An exposed β-strand edge beside an arginine-rich helix poses a mixed chemical problem. The strand presents backbone amides and carbonyls, the helix presents positive charge, and nonpolar side chains lie between them. The target here, a DUF6741 domain-containing protein from Agaricomycetes incertae sedis, offered such a site to a 65-residue minibinder. All structures and binding effects were computed, not measured.

Target sequence: MTPYPSHYSAKRGRRASSVGPGLGLSGYAPDPYRRPGGITVKFRLKGGYRQGISLNEATDSIRLSRSVAYSLHDLAPDVRGRITLKVRWAGFRSLTYEIPVSTDYDGYVNLQSLARRVARAIVHFMSSNAIALSWDRVVLHRLEEITPGVWIPVLTTH

Starting binder sequence: MNVYELLGMPEGQLPVMIAEDAFLVFKVKDGLITVSLVRGGKTKSKTAPIPKTREELERLVNKVL

Here is the predicted structure of the unmutated complex.
Amino acid sequence: MTPYPSHYSAKRGRRASSVGPGLGLSGYAPDPYRRPGGITVKFRLKGGYRQGISLNEATDSIRLSRSVAYSLHDLAPDVRGRITLKVRWAGFRSLTYEIPVSTDYDGYVNLQSLARRVARAIVHFMSSNAIALSWDRVVLHRLEEITPGVWIPVLTTH
Amino acid sequence: MNVYELLGMPEGQLPVMIAEDAFLVFKVKDGLITVSLVRGGKTKSKTAPIPKTREELERLVNKVL
């Protein structure tokens, strides 16, 4: 299922919604924008069992599990090393971002930098829409690919 | 979408992350483009008619960098 509005939005007091695990995860149902066979970029703290990191955690220098799980090819960036991030938040018009993707020197995607850049795009989206949720209350679970190089962050709020 | 696709739309917006703390935001509306540098809580913007050439766009961008 797609993300849903937050519990709080300065625009209308709405909150970003997301479907939790049963839905991209729990109660699994294909997102209509998801290509068959696509890769999912998952975010989880190292040593944690729960999928998802808060926007605060994503912007800090934290360690993520599976930090060497993704190649640059898996992200399908353009010739300039950028991916497209389509931020969708129920109740708000979506906004598409261009985000650079860095690799570590073994050629793997630097997952921590990716998480931070995705979080900063979401923070920009929240600011642009006057969504005044604390960053601790917005949880980034994963990126799901719509078409090669175009990614949707799956978010929840609490 | 890229900026050149945006230039052909009647309205739209494309934020481009150009640094860890900076977005260059292109917004098209009503036959005008606004280019904004958003950095550190500050915004510097310039508005102009839709550029007809790549060079015109680059000059506009340079005004906010």
């Amino acid at each position: 299922m797609t993300p849903y509005p937050s519990h709080y939005s300065a625009k209308r007091g709405r909150r970003a919604s997301s479907v939790g695990p049963g839905l991209g995860l729990s109660g699994y149902a294909p997102d209509p924008y998801r290509r068959p066979g696509g890769i999912t970029v998952k975010f989880r703290l190292k040593g944690g069992y729960r999928q998802g990191i808060s926007l605060n955690e994503a912007t800090d220098s934290i360690r993520l599990s599976r930090s060497v799980a993704y190649s640059l090819h898996d992200l399908a960036p353009d010739v300039r090393g950028r991916i497209t991030l389509k931020v969708r938040w129920a109740g708000f018009r979506s906004l598409t971002y261009e985000i650079p993707v860095s690799t570590d020197y073994d050629g793997y995607v630097n997952l921590q930098s990716l998480a931070r850049r995705v979080a900063r795009a979401i923070v920009h989206f929240m600011s642009s829409n006057a969504i005044a949720l604390s960053w601790d209350r917005v949880v980034l679970h994963r990126l799901e690919e719509i078409t090669p190089g175009v990614w949707i962050p799956v978010l929840t709020t609490h | 979408m890229n900026v050149y696709e945006l230039l052909g739309m009647p309205e739209g917006q494309l934020p481009v992350m150009i640094a860890e703390d900076a977005f260059l935001v292109f917004k098209v509306k009503d036959g005008l483009i606004t280019v904004s540098l958003v950095r550190g809580g500050k915004t510097k913007s310039k508005t102009a008619p839709i550029p007809k050439t790549r060079e015109e766009l680059e000059r506009l961008v340079n005004k906010v960098l």

In the starting model, the binder's first strand ran along the target's strand, with Pro15 and Met17 making backbone hydrogen bonds to target Glu98. The Met17 side chain lay against target Ile99, Pro100 and Arg117. From a loop, binder Glu20 formed salt bridges with the target's helical Arg116 and Arg117 and a backbone hydrogen bond to Arg120. On the second strand, binder Phe23 nestled among target Tyr97, Arg120, Ala121 and His124. This design was the first running best. All edits were to the binder, and the target residues named here are those numbered 80 and above.

The variant N2L/E11D/L14R/E20D was predicted to leave binding about the same and was not kept. Binder positions 2 and 14 only grazed the target before and after, and position 11 made no steady contact. Asp20, a methylene shorter than glutamate, held target Arg117 and Arg120 but lost the salt bridge to Arg116.

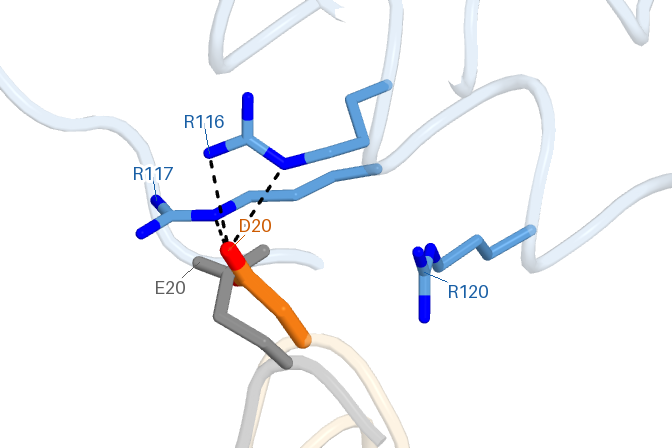
E20D with target Arg116, Arg117 and Arg120, showing the old side chain in gray, the new one in orange and target residues in blue. In every panel, a dashed line is a polar contact in that particular model; some don't hold up in repeat predictions, and the text doesn't count them.

E11A/V16L/E20D/F23Y was predicted to weaken binding greatly, and no reliable complex emerged. Binder Val16 had rested on target Glu98, while Phe23 had sat between the target's strand and helix. A tyrosine hydroxyl might have been hard to accommodate there, although the other edits could have contributed.

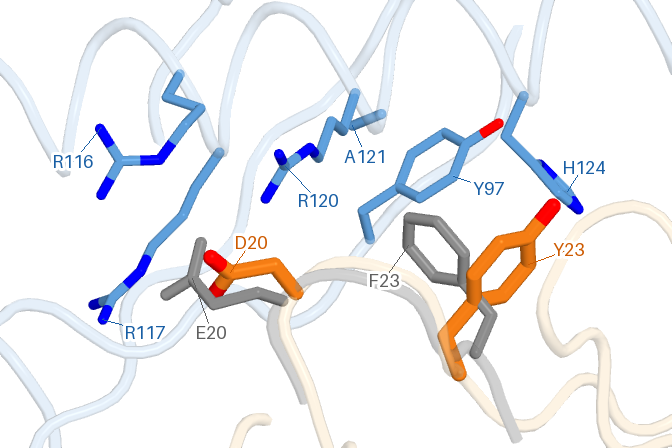
E20D and F23Y overlaid on the earlier pose, with target Tyr97, Arg116, Arg117, Arg120 and His124.

For E20D/V25S, the prediction was much weaker binding, with no dependable placement. Asp20 had been tolerated once, which cast suspicion on Ser25. Binder Val25 only brushed target His124, so its role may have been to support the binder's second strand, which valine favors more than serine does.

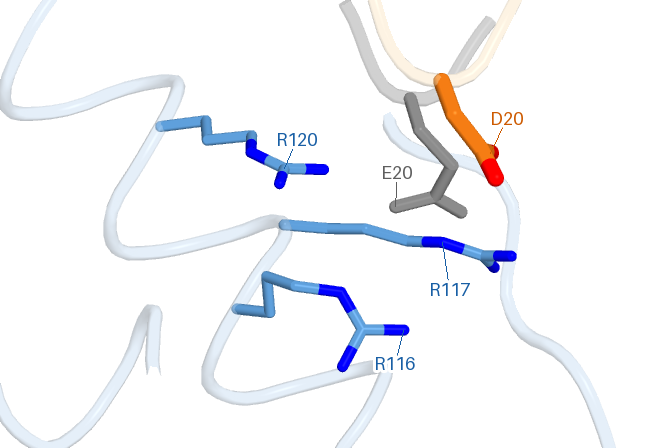
E20D overlaid on the earlier pose, with target Arg116, Arg117 and Arg120.

M1E/V25T was also predicted to weaken binding sharply, leaving the pose uncertain. The binder's terminal Met1 had lightly touched target Thr84 and Glu98, where a new carboxylate might have been repelled. Thr25 kept valine's branched shape but added polarity, and the two effects could not be separated.

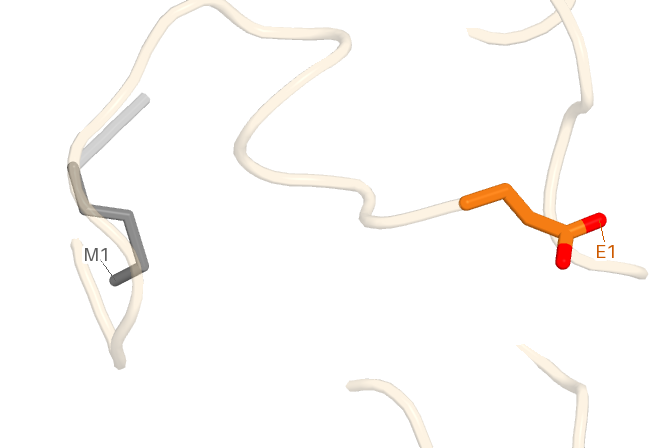
M1E overlaid on the earlier pose, with no target residue close enough to draw.

With M17S/E20M, predicted binding fell steeply and no trustworthy pose remained. Serine was too short to cover target Ile99 and Pro100 as Met17 had, and methionine at binder position 20 could not form salt bridges with the arginines. Either loss might have sufficed.

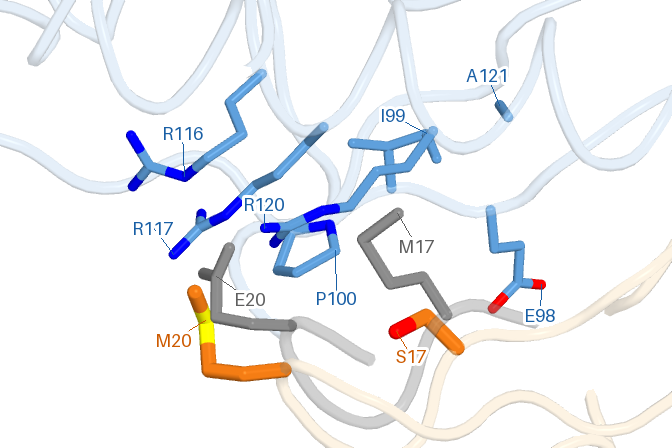
M17S and E20M overlaid on the earlier pose, with target Ile99, Pro100, Arg116 and Arg117.

E11A/L14I was predicted to weaken binding severely, and the binder could not be placed reliably. Binder Glu11 had no steady partner, and Leu14 only skimmed target Thr96 and Glu98. These sparse contacts did not explain the result.

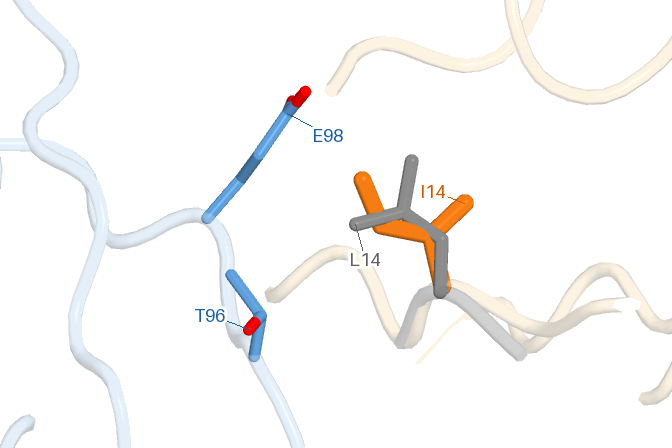
L14I with target Thr96 and Glu98.

Q13D/V25I gave far weaker predicted binding and no convincing complex. Binder Gln13, on the first strand, had leaned on target Leu95, and a short, charged aspartate was plausibly a poorer neighbor for that hydrocarbon. Ile25 added bulk near target His124, and its share was unknown.

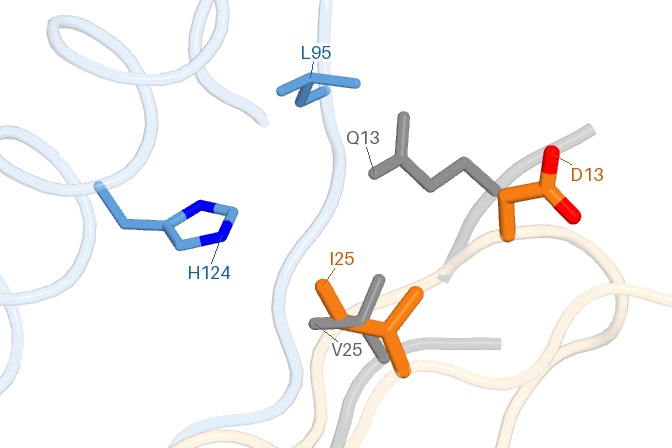
Q13D and V25I with target Leu95 and His124.

E11A/V16T/E20Y/F23L was predicted to weaken binding markedly, again without a settled pose. The binder gave up the carboxylate facing target Arg116 and Arg117 along with the aromatic ring beside Tyr97 and His124. It also placed a polar threonine where Val16 had met target Glu98, so no single cause could be assigned.

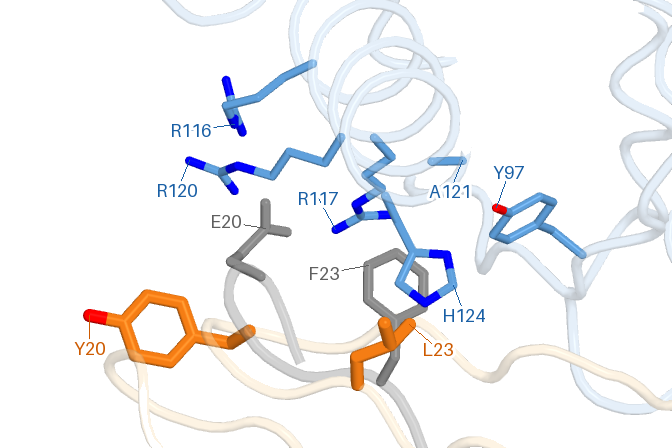
E20Y and F23L overlaid on the earlier pose, with target Tyr97, Arg116, Arg117, Arg120 and His124.

P15N/E20D was predicted to strengthen binding greatly and became the running best. Binder Pro15 had lain against target Leu95, Thr96 and Tyr97, but proline has no backbone NH to donate. Asn15 paired backbone to backbone with both Thr96 and Glu98, added a side-chain hydrogen bond to the Thr96 backbone, and still touched Tyr97. Asp20 preserved the contacts of Glu20, so better strand pairing was the likelier source of the gain, though it was not isolated. In this model, binder Glu11 also formed a salt bridge with target Arg93, and Met17 made a backbone hydrogen bond to Arg82.

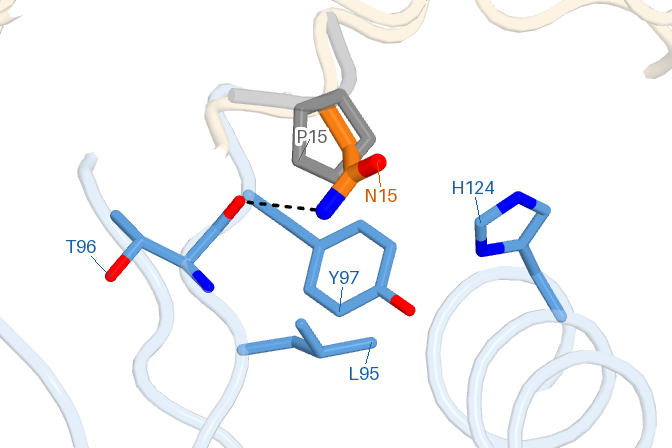
P15N with target Leu95, Thr96, Tyr97 and His124.

Against this new running best, E11R/M17Q was predicted to weaken binding greatly. The pose shifted, neither new residue kept a steady contact, and binder Asp20 lost its hydrogen bond to target Arg120. Reversing the charge opposite target Arg93 and putting a polar amide against Ile99 and Pro100 could both have dislodged the binder.

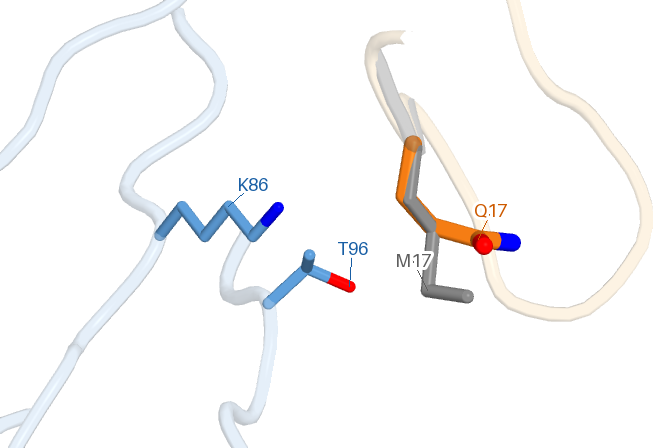
M17Q with the old binder overlaid on the new pose, beside target Lys86 and Thr96.

N15Q/M17L was predicted to bind much more weakly. Binder Gln15 retained asparagine's hydrogen bonds and reached target His124, while Leu17 still met Ile99, Pro100 and Arg117. However, the hydrogen bond to target Arg82 vanished, as did the salt bridges from binder Glu11 to Arg93 and Asp20 to Arg117. A longer amide or a branched leucine may have subtly altered how the strand sat.

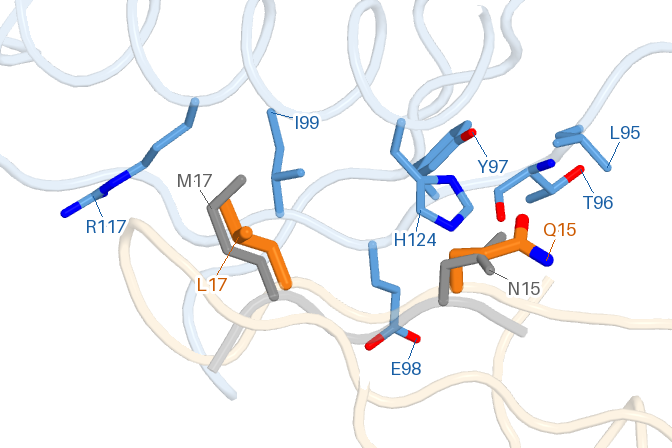
N15Q and M17L with target Thr96, Tyr97, Glu98, Ile99, Arg117 and His124.

L14I/M17N/V38F/L57R brought a large predicted weakening and no credible pose. Asparagine was a short, polar replacement for binder Met17, and Ile14 changed the shape resting on target Thr96. Val38 on the binder's third strand and Leu57 on its second helix had no steady target contact, so those edits may have disturbed the fold.

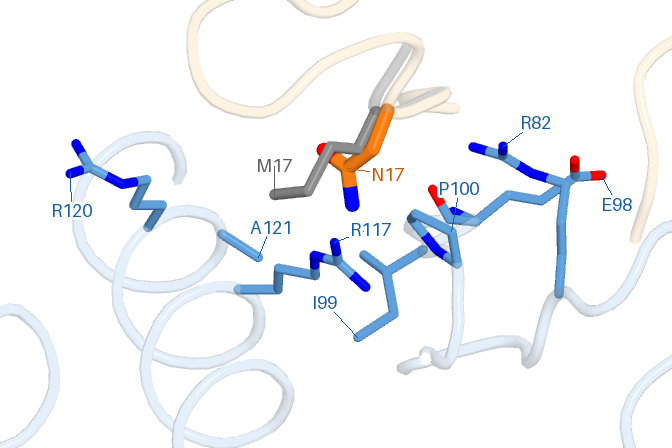
M17N overlaid on the earlier pose, with target Arg82, Ile99, Pro100 and Arg117.

L14F/V16A/M17E/F23M was predicted to weaken binding drastically, leaving the complex unresolved. It reshaped the binder side chains lying on target Thr96 and Glu98 and removed the Phe23 ring. Although arginines were nearby, Glu17 would also have brought charge against target Ile99 and Pro100, probably at a cost in desolvation.

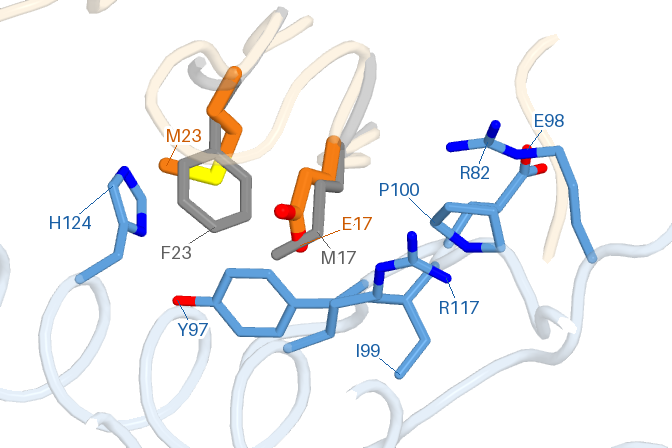
M17E and F23M overlaid on the earlier pose, with target Arg82, Tyr97, Ile99, Pro100, Arg117 and His124.

A19S/V25I was predicted to weaken binding. Binder position 19, on the first strand, had no steady contact either way, and Ile25 brushed target His124 just as valine had. The salt bridge between binder Glu11 and target Arg93 disappeared, for reasons the local contacts did not reveal.

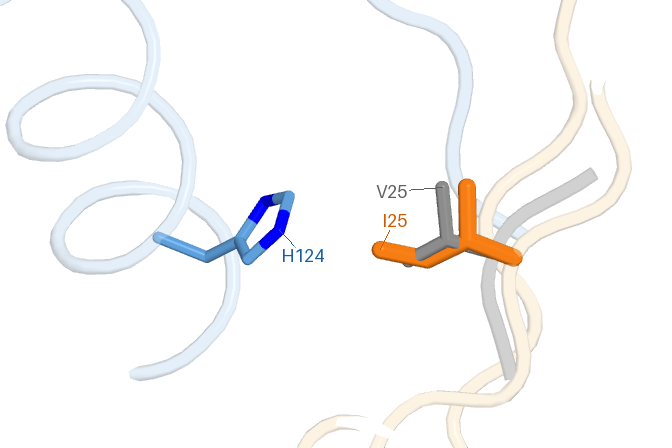
V25I with target His124.

For L14D/N15Q/M17F/F23Q, predicted binding dropped sharply and no firm pose was found. The binder's pairing strand received a charge beside target Thr96, a longer amide at position 15 and a rigid ring in place of flexible Met17. Gln23 also removed the aromatic surface facing target Tyr97, leaving several possible causes.

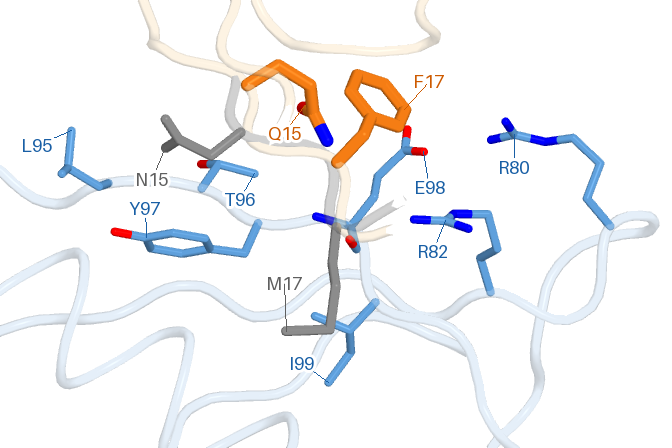
N15Q and M17F overlaid on the earlier pose, with target Arg82, Thr96, Tyr97, Glu98 and Ile99.

G8T/M17R was predicted to weaken binding heavily, with no reliable docking. Binder Arg17 would have put positive charge near target Arg82 and Arg117, making repulsion plausible. Gly8 in the binder's first helix had no steady target contact, but threonine might have strained the backbone there.

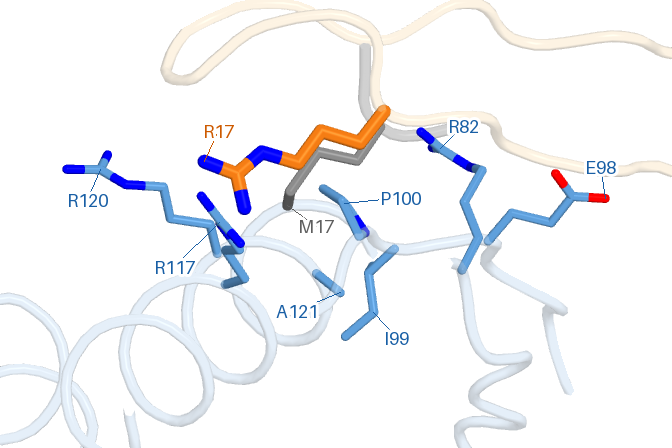
M17R overlaid on the earlier pose, with target Arg82, Ile99, Pro100 and Arg117.

With N15M/V64K, much weaker binding was predicted. Binder Met15 kept the backbone pairing and spread over target Leu95, Thr96, Tyr97 and His124, but lacked the side-chain hydrogen bond to Thr96. The added packing apparently did not compensate, although Lys64, with no steady target contact, could have unsettled the binder's second helix.

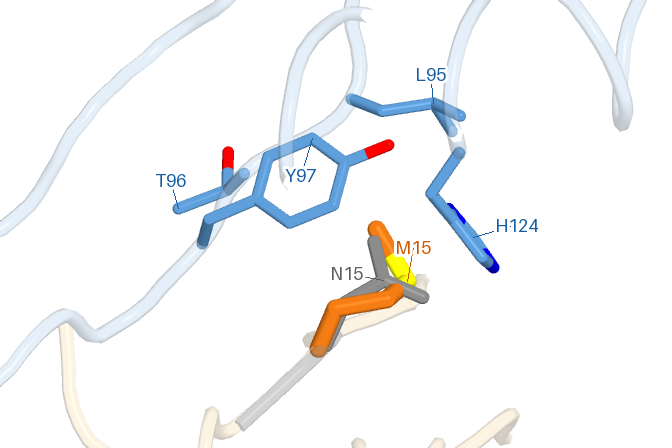
N15M with target Leu95, Thr96, Tyr97 and His124.

G8A/V25I/R54K/E56D was predicted to weaken binding. None of the edits in the binder's helices made a steady target contact, and Ile25 again only grazed target His124. As with A19S/V25I, the bridge from binder Glu11 to target Arg93 was lost, hinting at an indirect effect of the shared isoleucine.

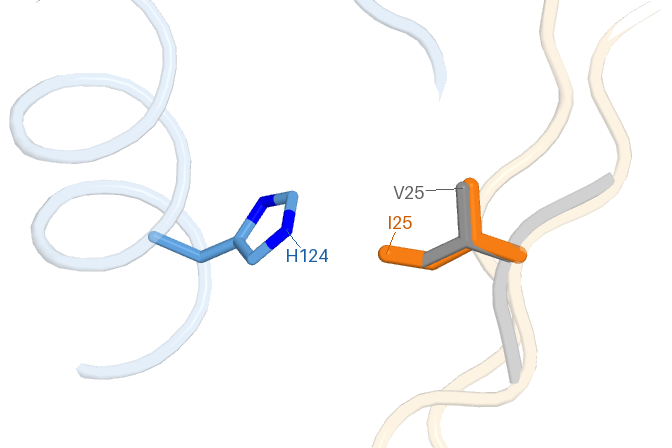
V25I beside target His124.

Q13N/D20E/T34I/K63E was predicted to strengthen binding and became the running best. Binder Gln13 had by then only skimmed target Leu95 and Thr96, whereas the shorter Asn13 rested on Leu95 and hydrogen-bonded to the backbone of Ser94 and Thr96. The restored Glu20 kept the salt bridges but gave up the hydrogen bond to target Arg120, while Ile34 and Glu63 made no steady contact. Elsewhere, binder Met1 gained a backbone hydrogen bond to target Thr84, and Asn15 reached His124. Asn13 offered the most direct explanation, but was not tested alone.

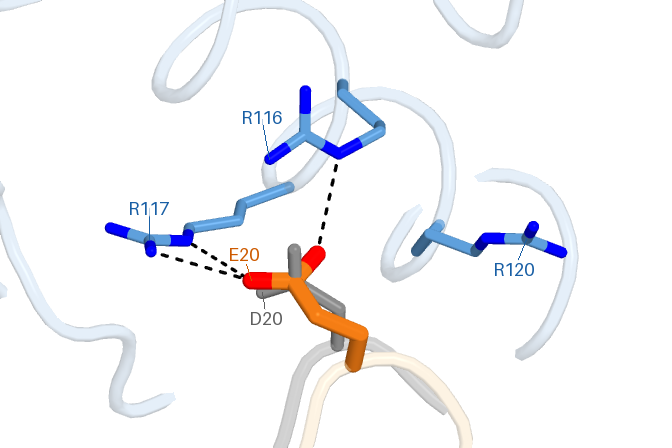
D20E with target Arg116, Arg117 and Arg120.

That variant was the best overall, with a confidently modelled interface and far stronger predicted binding than the start. Its net edits were Q13N/P15N/T34I/K63E.

Final binder sequence: MNVYELLGMPEGNLNVMIAEDAFLVFKVKDGLIIVSLVRGGKTKSKTAPIPKTREELERLVNEVL

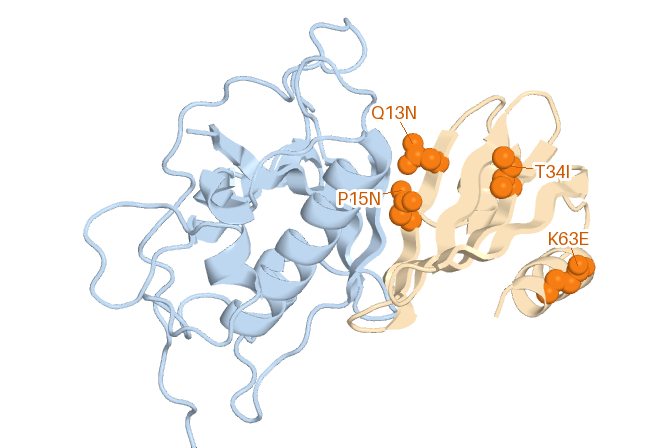
The final complex, with the target in pale blue, the binder in pale orange and side chains that differ from the start as orange spheres.

For this target, the predictions favored a binder strand that satisfied the exposed backbone from Ser94 to Glu98. Short amides suited binder positions 13 and 15, with asparagine at 15 supplying both a backbone NH and a side-chain hydrogen bond. Flexible, nonpolar Met17 covered target Ile99 and Pro100, and aromatic Phe23 fitted between Tyr97 and the helix. An acid at binder position 20, either glutamate or aspartate, matched target Arg116 and Arg117, while Glu11 met Arg93.

The predictions argued against proline or longer side chains at binder position 15, aspartate at 13, and loss of the acid at 11 or 20. Every variant that replaced Met17, Phe23 or even the lightly engaged Val25 was predicted to bind more weakly. Because edits always came in groups, these preferences remain inferences about individual positions.